# Antibody Fv variants against a Vibrionaceae DUF2492 family protein

The target is a DUF2492 family protein from Vibrionaceae: MKQDIHGHVVLNILIDSKEPLPRAQLEEKIESEFGSEVCFHTCSQQDLTLAELLDFLLSKKKIVATEEGLTANPERMCHH

The starting Fv, with heavy and light chains each numbered sequentially: VH: EVQLVQSGAEVKKPGSSVKVSCKASGGSIRKSGISWVRQAPGQGLEWMGGIIVLFGTINYAQKFQGRVTITADESTSTAYMELSSLRSEDTAVYYCARRNLATRDDYYSWGQGTLVTVSS VL: NFMLTQPHSVSESPGKTVTISCTRSSGLDDDDDLYWYQQRPGSAPTTVIYRGNKRPSGVPDRFSGSIDSSSNSASLTISGLKTEDEADYYCQSSDDFGLYAVFGGGTKLTVL

A model of the two together, with the target as the first chain:
């Protein structure tokens, strides 16, 4: 059955990583845990692919892309 | 819908610890977010901490940091919250709340609550 | 680091409509997690609104939720008030990453 995963799950994968996580490794972790038939939602967004979710999170500045991979945006974490 | 059943009421002395369990029926807790929330008599709801079971991601409210420990056991579908160094101000009903992070209908379901009374 | 502020109490007559506000001290947008819980005396809370405006199965459609980003506020609206709606209502939001939660102080709804 297709799983519909909250974007916070992806954010928490990135937060738990000690180093920026290359996109391919993120994709492997998601497929290993949830399978290949997945979509994503956030509070206001639904029916997203992983690519669309990542674009959304980048646009909200919740994650950043570096040469080494993806990471949670530390500037957003300092506000807690 | 998943049903959450918590352990029974406890009476504790100051300085001791309490461990409250929260058992989910109707499925695995692996893809769940589980929060612990307490409510002192006549007061509002106070978030203590939570766990995202799949990755073992645990977060505590600053007020409880160092005194609270949240764990989960997937084999028994049970989450736990342990609060140490109890004081009379810790007298409250303790709730667990769970949501399934792998479904669109990811709202919280609440346990029935566990009364913990701390008295000398 | 934010707070959620709710009125302490509201009251209205059966059959009428009430709105309970929840104001976040900083930056609330339409993608922030926002929940509303109902708690009757002596009972555990139950979810009446999730994801800002969604209802769990079994919650009457006279309960609705909305978010107004321009005022950093959310609202729970209950139309066609019934005496059984008399309860405490709490809003809850989370940080940007869903790691931490914050509850409002609660609103006592009286149906007179």
């Amino acid at each position: 059955m297709k799983q519909d995963i909250h974007g916070h799950v992806v954010l928490n994968i990135l937060i738990d990583s000690k180093e920026p996580l290359p996109r391919a490794q993120l994709e492997e972790k998601i497929e290993s845990e949830f399978g290949s038939e997945v979509c994503f939602h956030t509070c206001s967004q639904q029916d997203l692919t992983l690519a669309e979710l990542l674009d959304f999170l980048l646009s909200k500045k919740k994650i950043v892309a570096t040469e080494e991979g993806l990471t949670a945006n530390p500037e957003r974490m300092c506000h807690h | 819908e998943v049903q959450l059943v918590q352990s029974g009421a406890e009476v504790k002395k100051p300085g001791s610890s309490v461990k409250v369990s929260c058992k989910a029926s109707g499925g695995s807790i692996r893809k769940s977010g589980i929060s612990w929330v307490r409510q002192a008599p006549g007061q509002g709801l106070e978030w203590m901490g939570g766990i995202i079971v799949l990755f073992g991601t645990i977060n505590y409210a600053q007020k409880f940091q160092g005194r609270v420990t949240i764990t989960a056991d997937e084999s028994t579908s049970t989450a736990y919250m342990e609060l140490s160094s109890l004081r009379s101000e810790d007298t409250a009903v303790y709730y667990c709340a769970r949501r399934n992070l792998a479904t669109r209908d990811d709202y919280y379901s609440w346990g029935q609550g566990t009364l913990v009374t701390v008295s000398s | 680091n934010f707070m959620l502020t709710q009125p302490h109490s509201v009251s209205e007559s059966p059959g009428k409509t009430v709105t309970i506000s929840c104001t976040r001290s900083s930056g609330l947008d339409d993608d922030d997690d926002l929940y509303w819980y109902q708690q009757r005396p002596g009972s555990a809370p139950t979810t009446v609104i999730y994801r800002g405006n969604k209802r769990p199965s079994g919650v009457p459609d006279r309960f609705s939720g909305s978010i107004d980003s321009s005022s950093n506020s959310a609202s729970l609206t209950i139309s066609g008030l019934k005496t059984e709606d008399e309860a405490d209502y709490y809003c809850q939001s989370s940080d940007d990453f869903g790691l931490y939660a914050v509850f409002g102080g609660g609103t006592k709804l009286t149906v007179l």

All structures and effects on binding are computed predictions, not measurements.

## Heavy R104E

Carrying heavy R104E, the Fv is predicted to bind far more weakly than the parent sequence, the best design so far (here, the start). In CDR-H3, heavy R104 forms salt bridges with target D4 and D47. Glutamate probably repels these acids, and the variant has no reliable placement on the target. The edit is dropped.

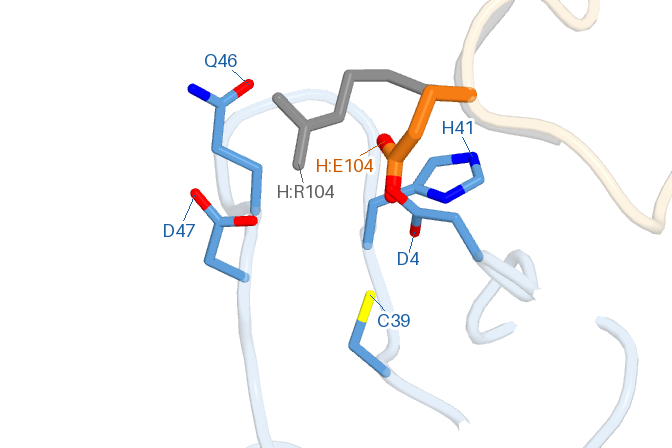
Heavy R104E overlaid on the parent's pose near target D4 and D47, with the old side chain gray, the new one orange and target residues blue. These views use one predicted model apiece and draw its polar contacts as dashes; the discussion ignores those that don't recur across predictions.

## Heavy R104G

The predicted effect of heavy R104G is reduced target engagement, so arginine stays. Glycine has no side chain to reach target D4 or D47, and the binding pose is again uncertain. Since no negative charge is added, losing the arginine seems costly in itself, though extra loop flexibility may contribute.

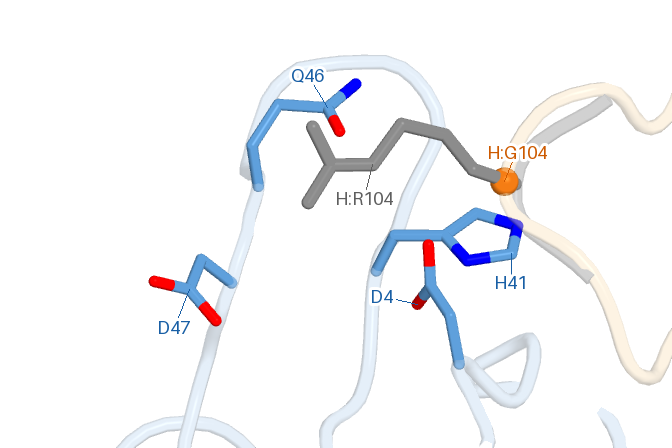
Heavy R104G beside target D4, H41, Q46 and D47.

## Heavy R104K and light D31T

If heavy R104K and light D31T were made, binding would be expected to stay about the same. Heavy K104 rests against target D4 without arginine's salt bridges. In CDR-L1, light T31 trades hydrogen bonds to target T42, C43 and S44 for ones to H8 and K62, while light D29 loses its salt bridge to target K60. A positive charge at heavy 104 may be enough, although the edits could offset each other. Neither is kept.

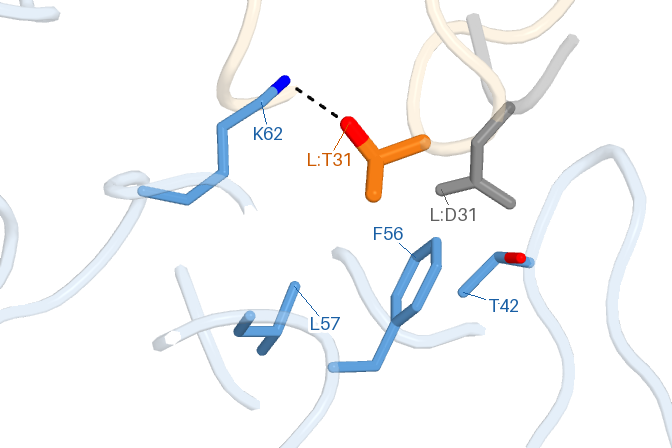
Light D31T near target T42, F56 and K62, with the parent overlaid on the variant's pose.

## Light D33Y and light D95Q

Against the target, the variant with light D33Y and D95Q is predicted to perform far worse than the parent sequence. Light D33 (CDR-L1) only grazes target H6, H8 and C43, as light D95 (CDR-L3) does target H8 and H80. A bulky tyrosine might crowd this area, but without a dependable pose the cause stays open. Both edits are dropped.

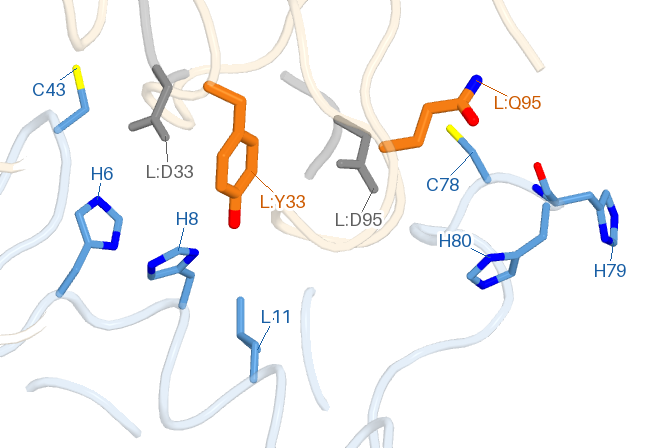
Light D33Y and D95Q near target H6, H8, C43 and H80.

## Light D95Y

Here's what light D95Y does: it leaves predicted affinity about the same. The tyrosine only brushes target C78. Nearby, light D96 loses its salt bridge to target R76, while light D29 gains bridges to target K62 and R76. Tolerance of a large residue here hints that light D33Y is the more harmful edit in the previous pair. The parent sequence stands.

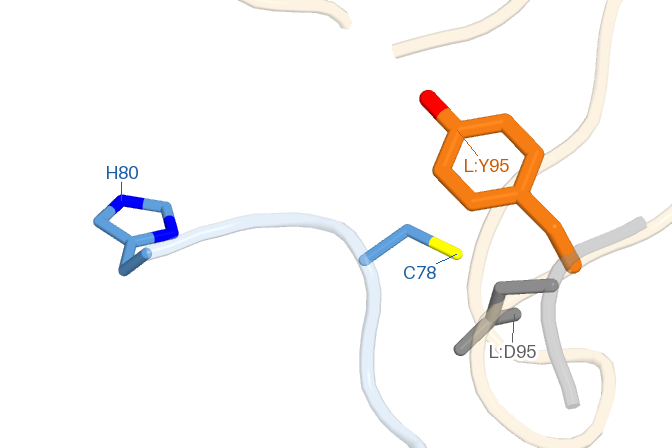
Light D95Y beside target C78 and H80.

## Heavy L54I

Carrying heavy L54I, the Fv is predicted to be a stronger binder, and it becomes the parent sequence. Both side chains lie against target E33 and F34 from CDR-H2, and light D96 gains packing against target R76. Isoleucine branches closer to the backbone and may fit more snugly, but such similar contacts do little to explain the gain.

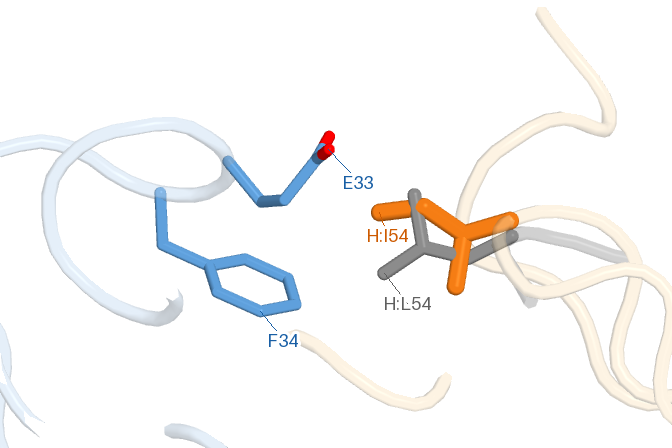
Heavy L54I beside target E33 and F34.

## Heavy R104P

The modelled effect of heavy R104P on target engagement is a large reduction. In the parent sequence, the arginine lies against target D4 and Q46 and pairs with the charges of D4 and D47; with proline, no trustworthy pose emerges. Proline removes the charge and may also distort the adjacent CDR-H3 backbone, which hydrogen-bonds to the target. The edit is dropped.

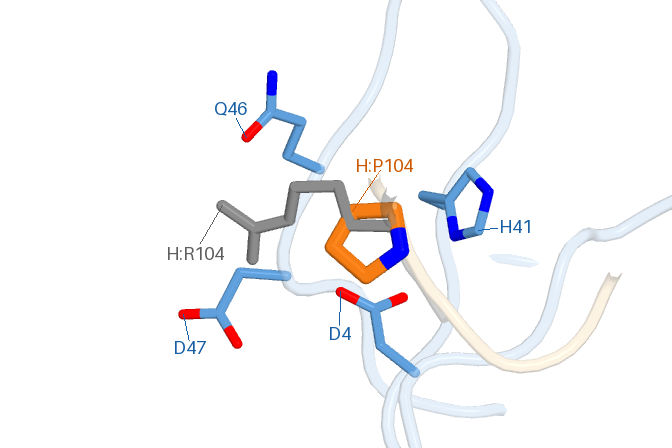
Heavy R104P near target D4, H41, Q46 and D47.

## Light D96G

If light D96G were made, predicted binding would be essentially untouched. This CDR-L3 aspartate contacts target K62 and forms a salt bridge with target R76. Glycine instead makes backbone hydrogen bonds to target H8 and K62, which may compensate. As with light D95Y, this particular salt bridge looks dispensable. The edit is not kept.

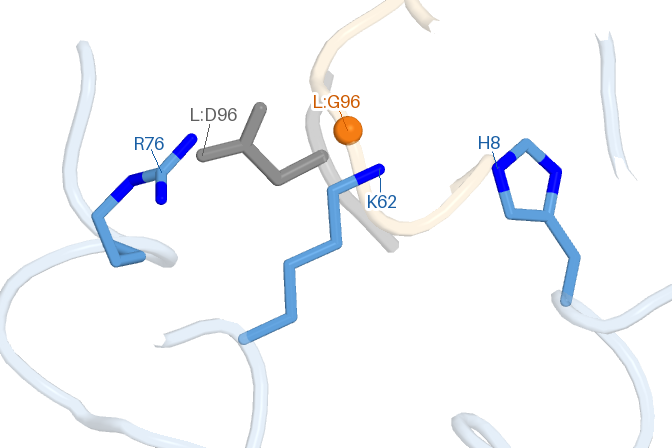
Light D96G with target H8, K62 and R76.

## Light D32T

The light D32T variant is predicted to perform better against the target, and it becomes the parent sequence. In CDR-L1, the aspartate has only glancing contact with target C43 and K62, and threonine with C43 alone. Light D96 also stops packing against target R76. These contacts do not explain the gain; removing a charge from a run of aspartates may help the loop settle.

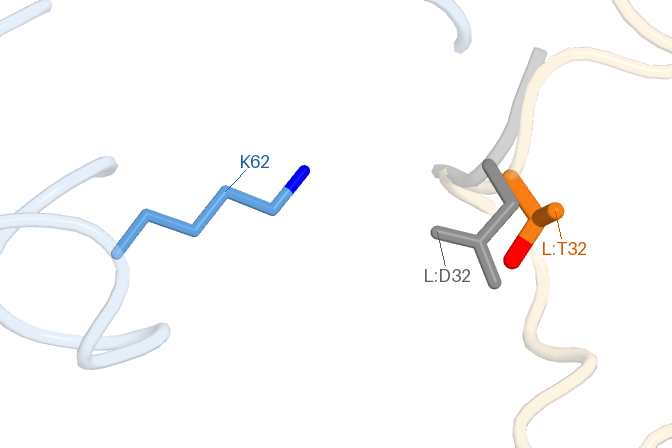
Light D32T near target K62.

## Light D30G and light F97Y

Here's what light D30G and F97Y do together: they sharply lower predicted affinity. Light F97 in CDR-L3 nestles among target L11, I15, A72, R76 and M77. Tyrosine keeps these neighbours and hydrogen-bonds to the backbone of target K62 and N73, but its own backbone no longer bonds to target N12.

Light 30 in CDR-L1 is peripheral either way, though light D29 loses its salt bridge to target K60. The hydroxyl may suit the largely nonpolar pocket poorly, or glycine may loosen CDR-L1. Neither is kept.

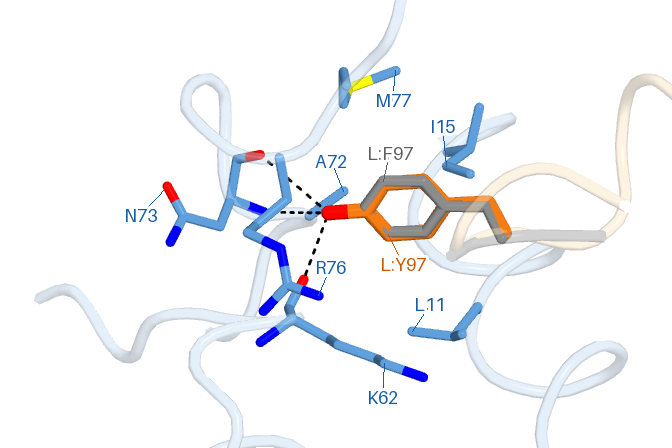
Light F97Y among target L11, I15, K62, N73 and M77.

## Heavy F55Y and heavy A102D

Carrying heavy F55Y and A102D, the Fv is expected to bind more weakly than the parent sequence. At heavy 55 in CDR-H2, tyrosine keeps contact with target V9 and I13 but loses K29. Heavy D102 in CDR-H3 retains the backbone hydrogen bond to target D4, yet puts an acid near that acid. Either increase in polarity could be responsible, and both edits are dropped.

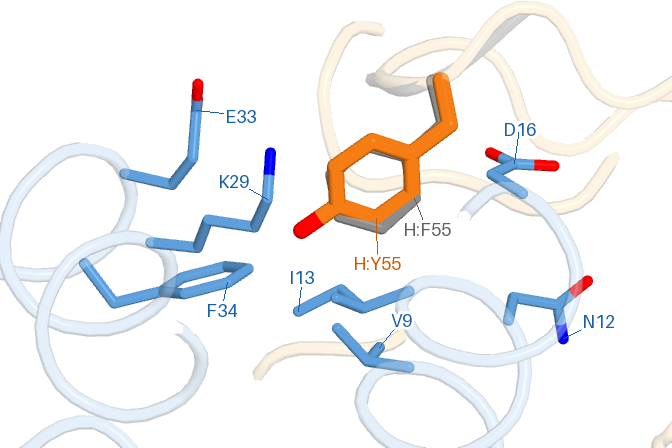
Heavy F55Y near target V9, I13 and K29.

## Heavy T57S and heavy L101I

The computed effect of heavy T57S with L101I is reduced engagement, so neither is kept. Serine preserves the CDR-H2 hydrogen bond to target D16. Heavy I101 in CDR-H3 still touches target V9 but loses its backbone pairing with target H6, and light R51 loses its bond to the backbone of target C43. Disturbed strand pairing is a plausible cause, though neither edit is tested alone.

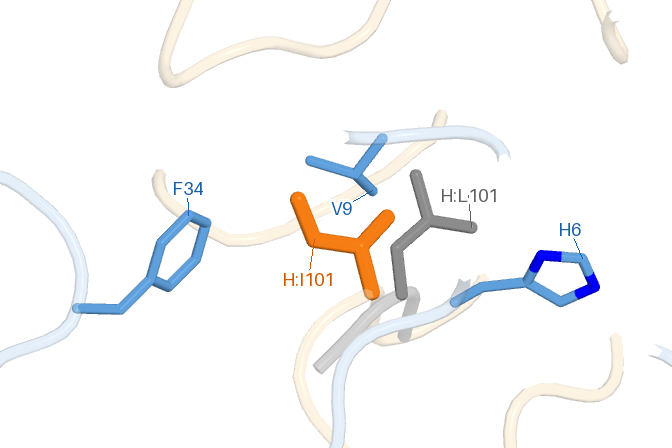
Heavy L101I with target H6, V9 and F34.

## Light D33E and light L99R

If light D33E and L99R were made, binding would be expected to improve. Both original residues scarcely reach the target. The longer light E33 hydrogen-bonds to target H6 and lies against H8. Light R99 in CDR-L3 runs along target N12 and I15, hydrogen-bonds to N12 and forms a salt bridge with target D16. Added reach and matching charge probably help, and both edits enter the parent sequence.

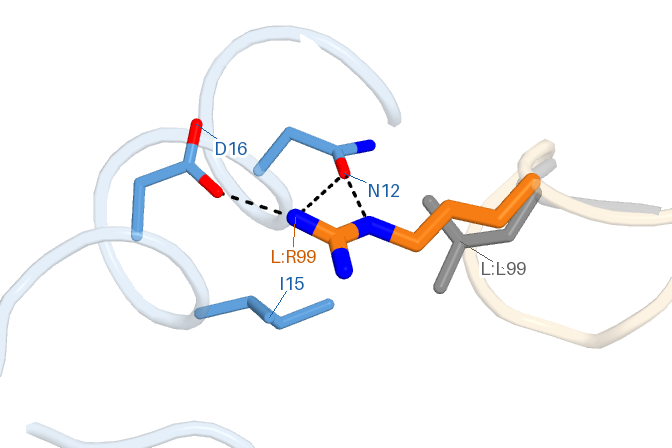
Light L99R beside target N12, I15 and D16.

## Light D31N and light F97Y

Against the target, the variant with light D31N and F97Y is predicted to perform far worse than the parent sequence. Light N31 keeps hydrogen bonds to target T42 and S44, but loses those to the backbone of C43 and S44, along with a salt bridge to target K62. Light D29 and D30 also let go of target K60.

Light Y97 again bonds to the backbone of target K62 and N73, this time keeping its bond to N12. Tyrosine is now common to two large losses, which makes it suspect without isolating it. Both edits are dropped.

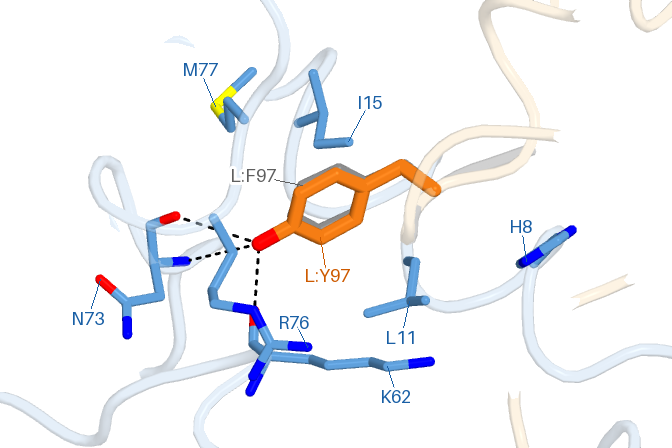
Light F97Y near target H8, L11, I15, K62 and N73.

## Heavy A102H and light R51V

Here's what heavy A102H and light R51V do: they lower predicted affinity. Heavy H102 keeps the backbone pairing with target D4. In CDR-L2, light V51 still touches target C43 but cannot make arginine's hydrogen bonds to the backbone of T42 and C43. That loss or the histidine's bulk may outweigh new bonds from heavy R99 and R104 to target H6 and Q46, respectively. Neither edit is kept.

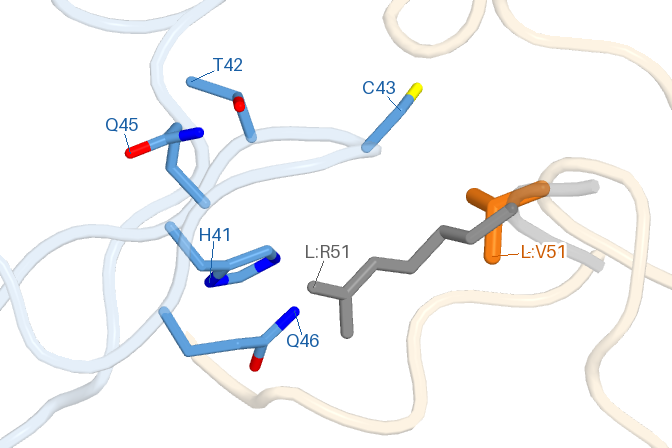
Light R51V near target H41, T42 and C43.

## Heavy F55L and light G52H

Carrying heavy F55L and light G52H, the Fv is predicted to bind more strongly, and it becomes the parent sequence. Heavy L55 stays on target I13 and exchanges V9 and K29 for N12. In CDR-L2, light H52 packs against target C43, which glycine hardly reaches. Light E33 also gains contact with target C43, while light R51 loses its bond to target T42. Closer packing at either site could account for the gain.

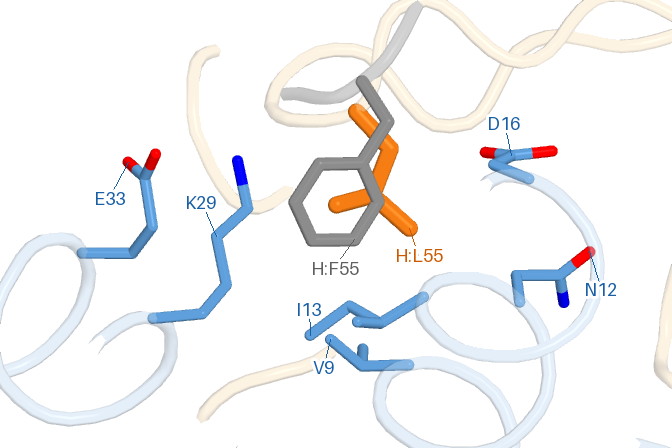
Heavy F55L near target V9, N12, I13 and K29.

## Light E33D

With light E33D, predicted target engagement is comparable to that of the parent sequence. The shorter side chain gives up its hydrogen bond to target H6 and most contact with H8 and C43, while light R51 regains bonds to the backbone of target T42 and C43. This suggests that light L99R supplies most of the earlier paired gain, although the background has since changed. Glutamate stays.

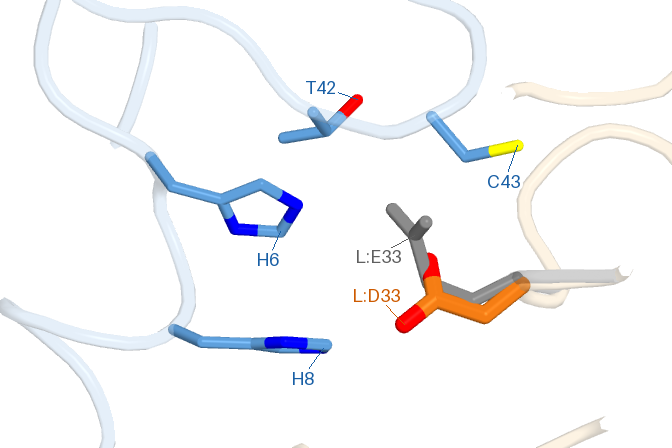
Light E33D with target H6, H8, T42 and C43.

## Heavy I54L and light Y100S

If heavy I54L and light Y100S were made, modelled binding would change little. Heavy L54 keeps the contacts with target E33 and F34. In CDR-L3, light S100 loses tyrosine's hydrogen bond and packing with target H80, so these appear nonessential. Isoleucine's earlier advantage may depend on context or be masked by the second edit. The parent sequence stands.

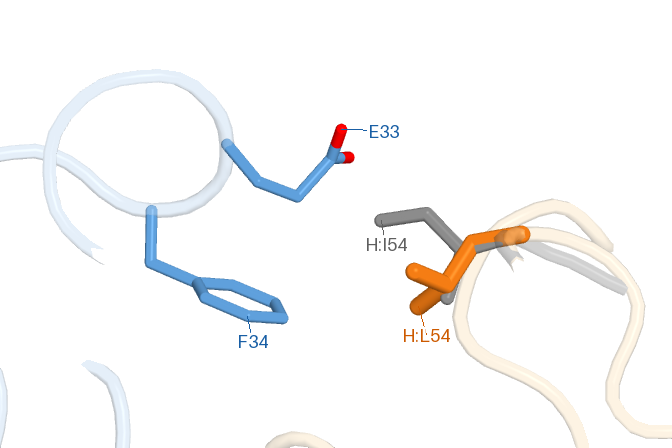
Heavy I54L beside target E33 and F34.

## The resulting design

The best design carries heavy L54I and F55L with light D32T, D33E, G52H and L99R, and is predicted to bind far better than the start.

Its sequence: VH: EVQLVQSGAEVKKPGSSVKVSCKASGGSIRKSGISWVRQAPGQGLEWMGGIIVILGTINYAQKFQGRVTITADESTSTAYMELSSLRSEDTAVYYCARRNLATRDDYYSWGQGTLVTVSS VL: NFMLTQPHSVSESPGKTVTISCTRSSGLDDDTELYWYQQRPGSAPTTVIYRHNKRPSGVPDRFSGSIDSSSNSASLTISGLKTEDEADYYCQSSDDFGRYAVFGGGTKLTVL

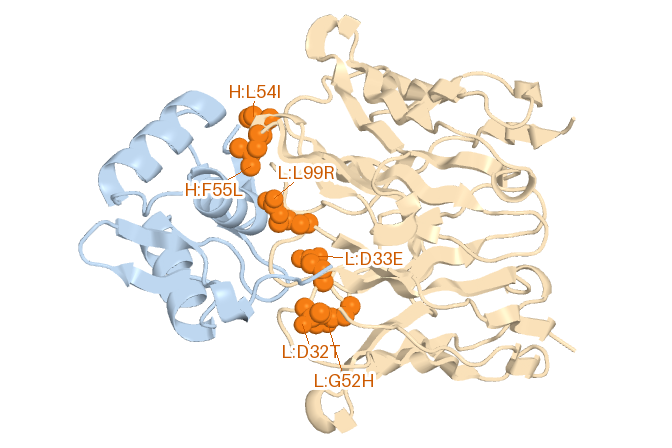
The final complex, with the target pale blue, the binder pale orange and side chains that differ from the start as orange spheres.

## What this target wants from a binder

The predictions favor a CDR-H3 whose backbone at heavy 101–103 pairs with the target strand at D4 and H6, followed by a positive side chain at heavy 104 near target D4 and D47. Arginine serves there, and lysine appears tolerated.

On the target's helices, they favor nonpolar side chains: isoleucine or perhaps leucine at heavy 54 against target F34, leucine at heavy 55 against target I13, and phenylalanine at light 97 among target L11, I15 and M77. Arginine at light 99 adds a charge partner for target D16.

Around the target loop at T42–S44, the favored design has a hydrogen-bonding aspartate at light 31, arginine at light 51 and histidine at light 52, though the histidine's benefit cannot be separated from that of heavy L55. Acids at light 29–31 face target K60 and K62, while light 32 does better as threonine. Light 95, 96 and 100 tolerate some change, and light 33 accepts either acid.

The predictions argue most directly against glutamate, proline or glycine at heavy 104. From paired edits only, they also suggest avoiding tyrosine at light 97, light 33 or heavy 55, acidic or bulky residues at heavy 102, and changes that break the strand pairing at heavy 101.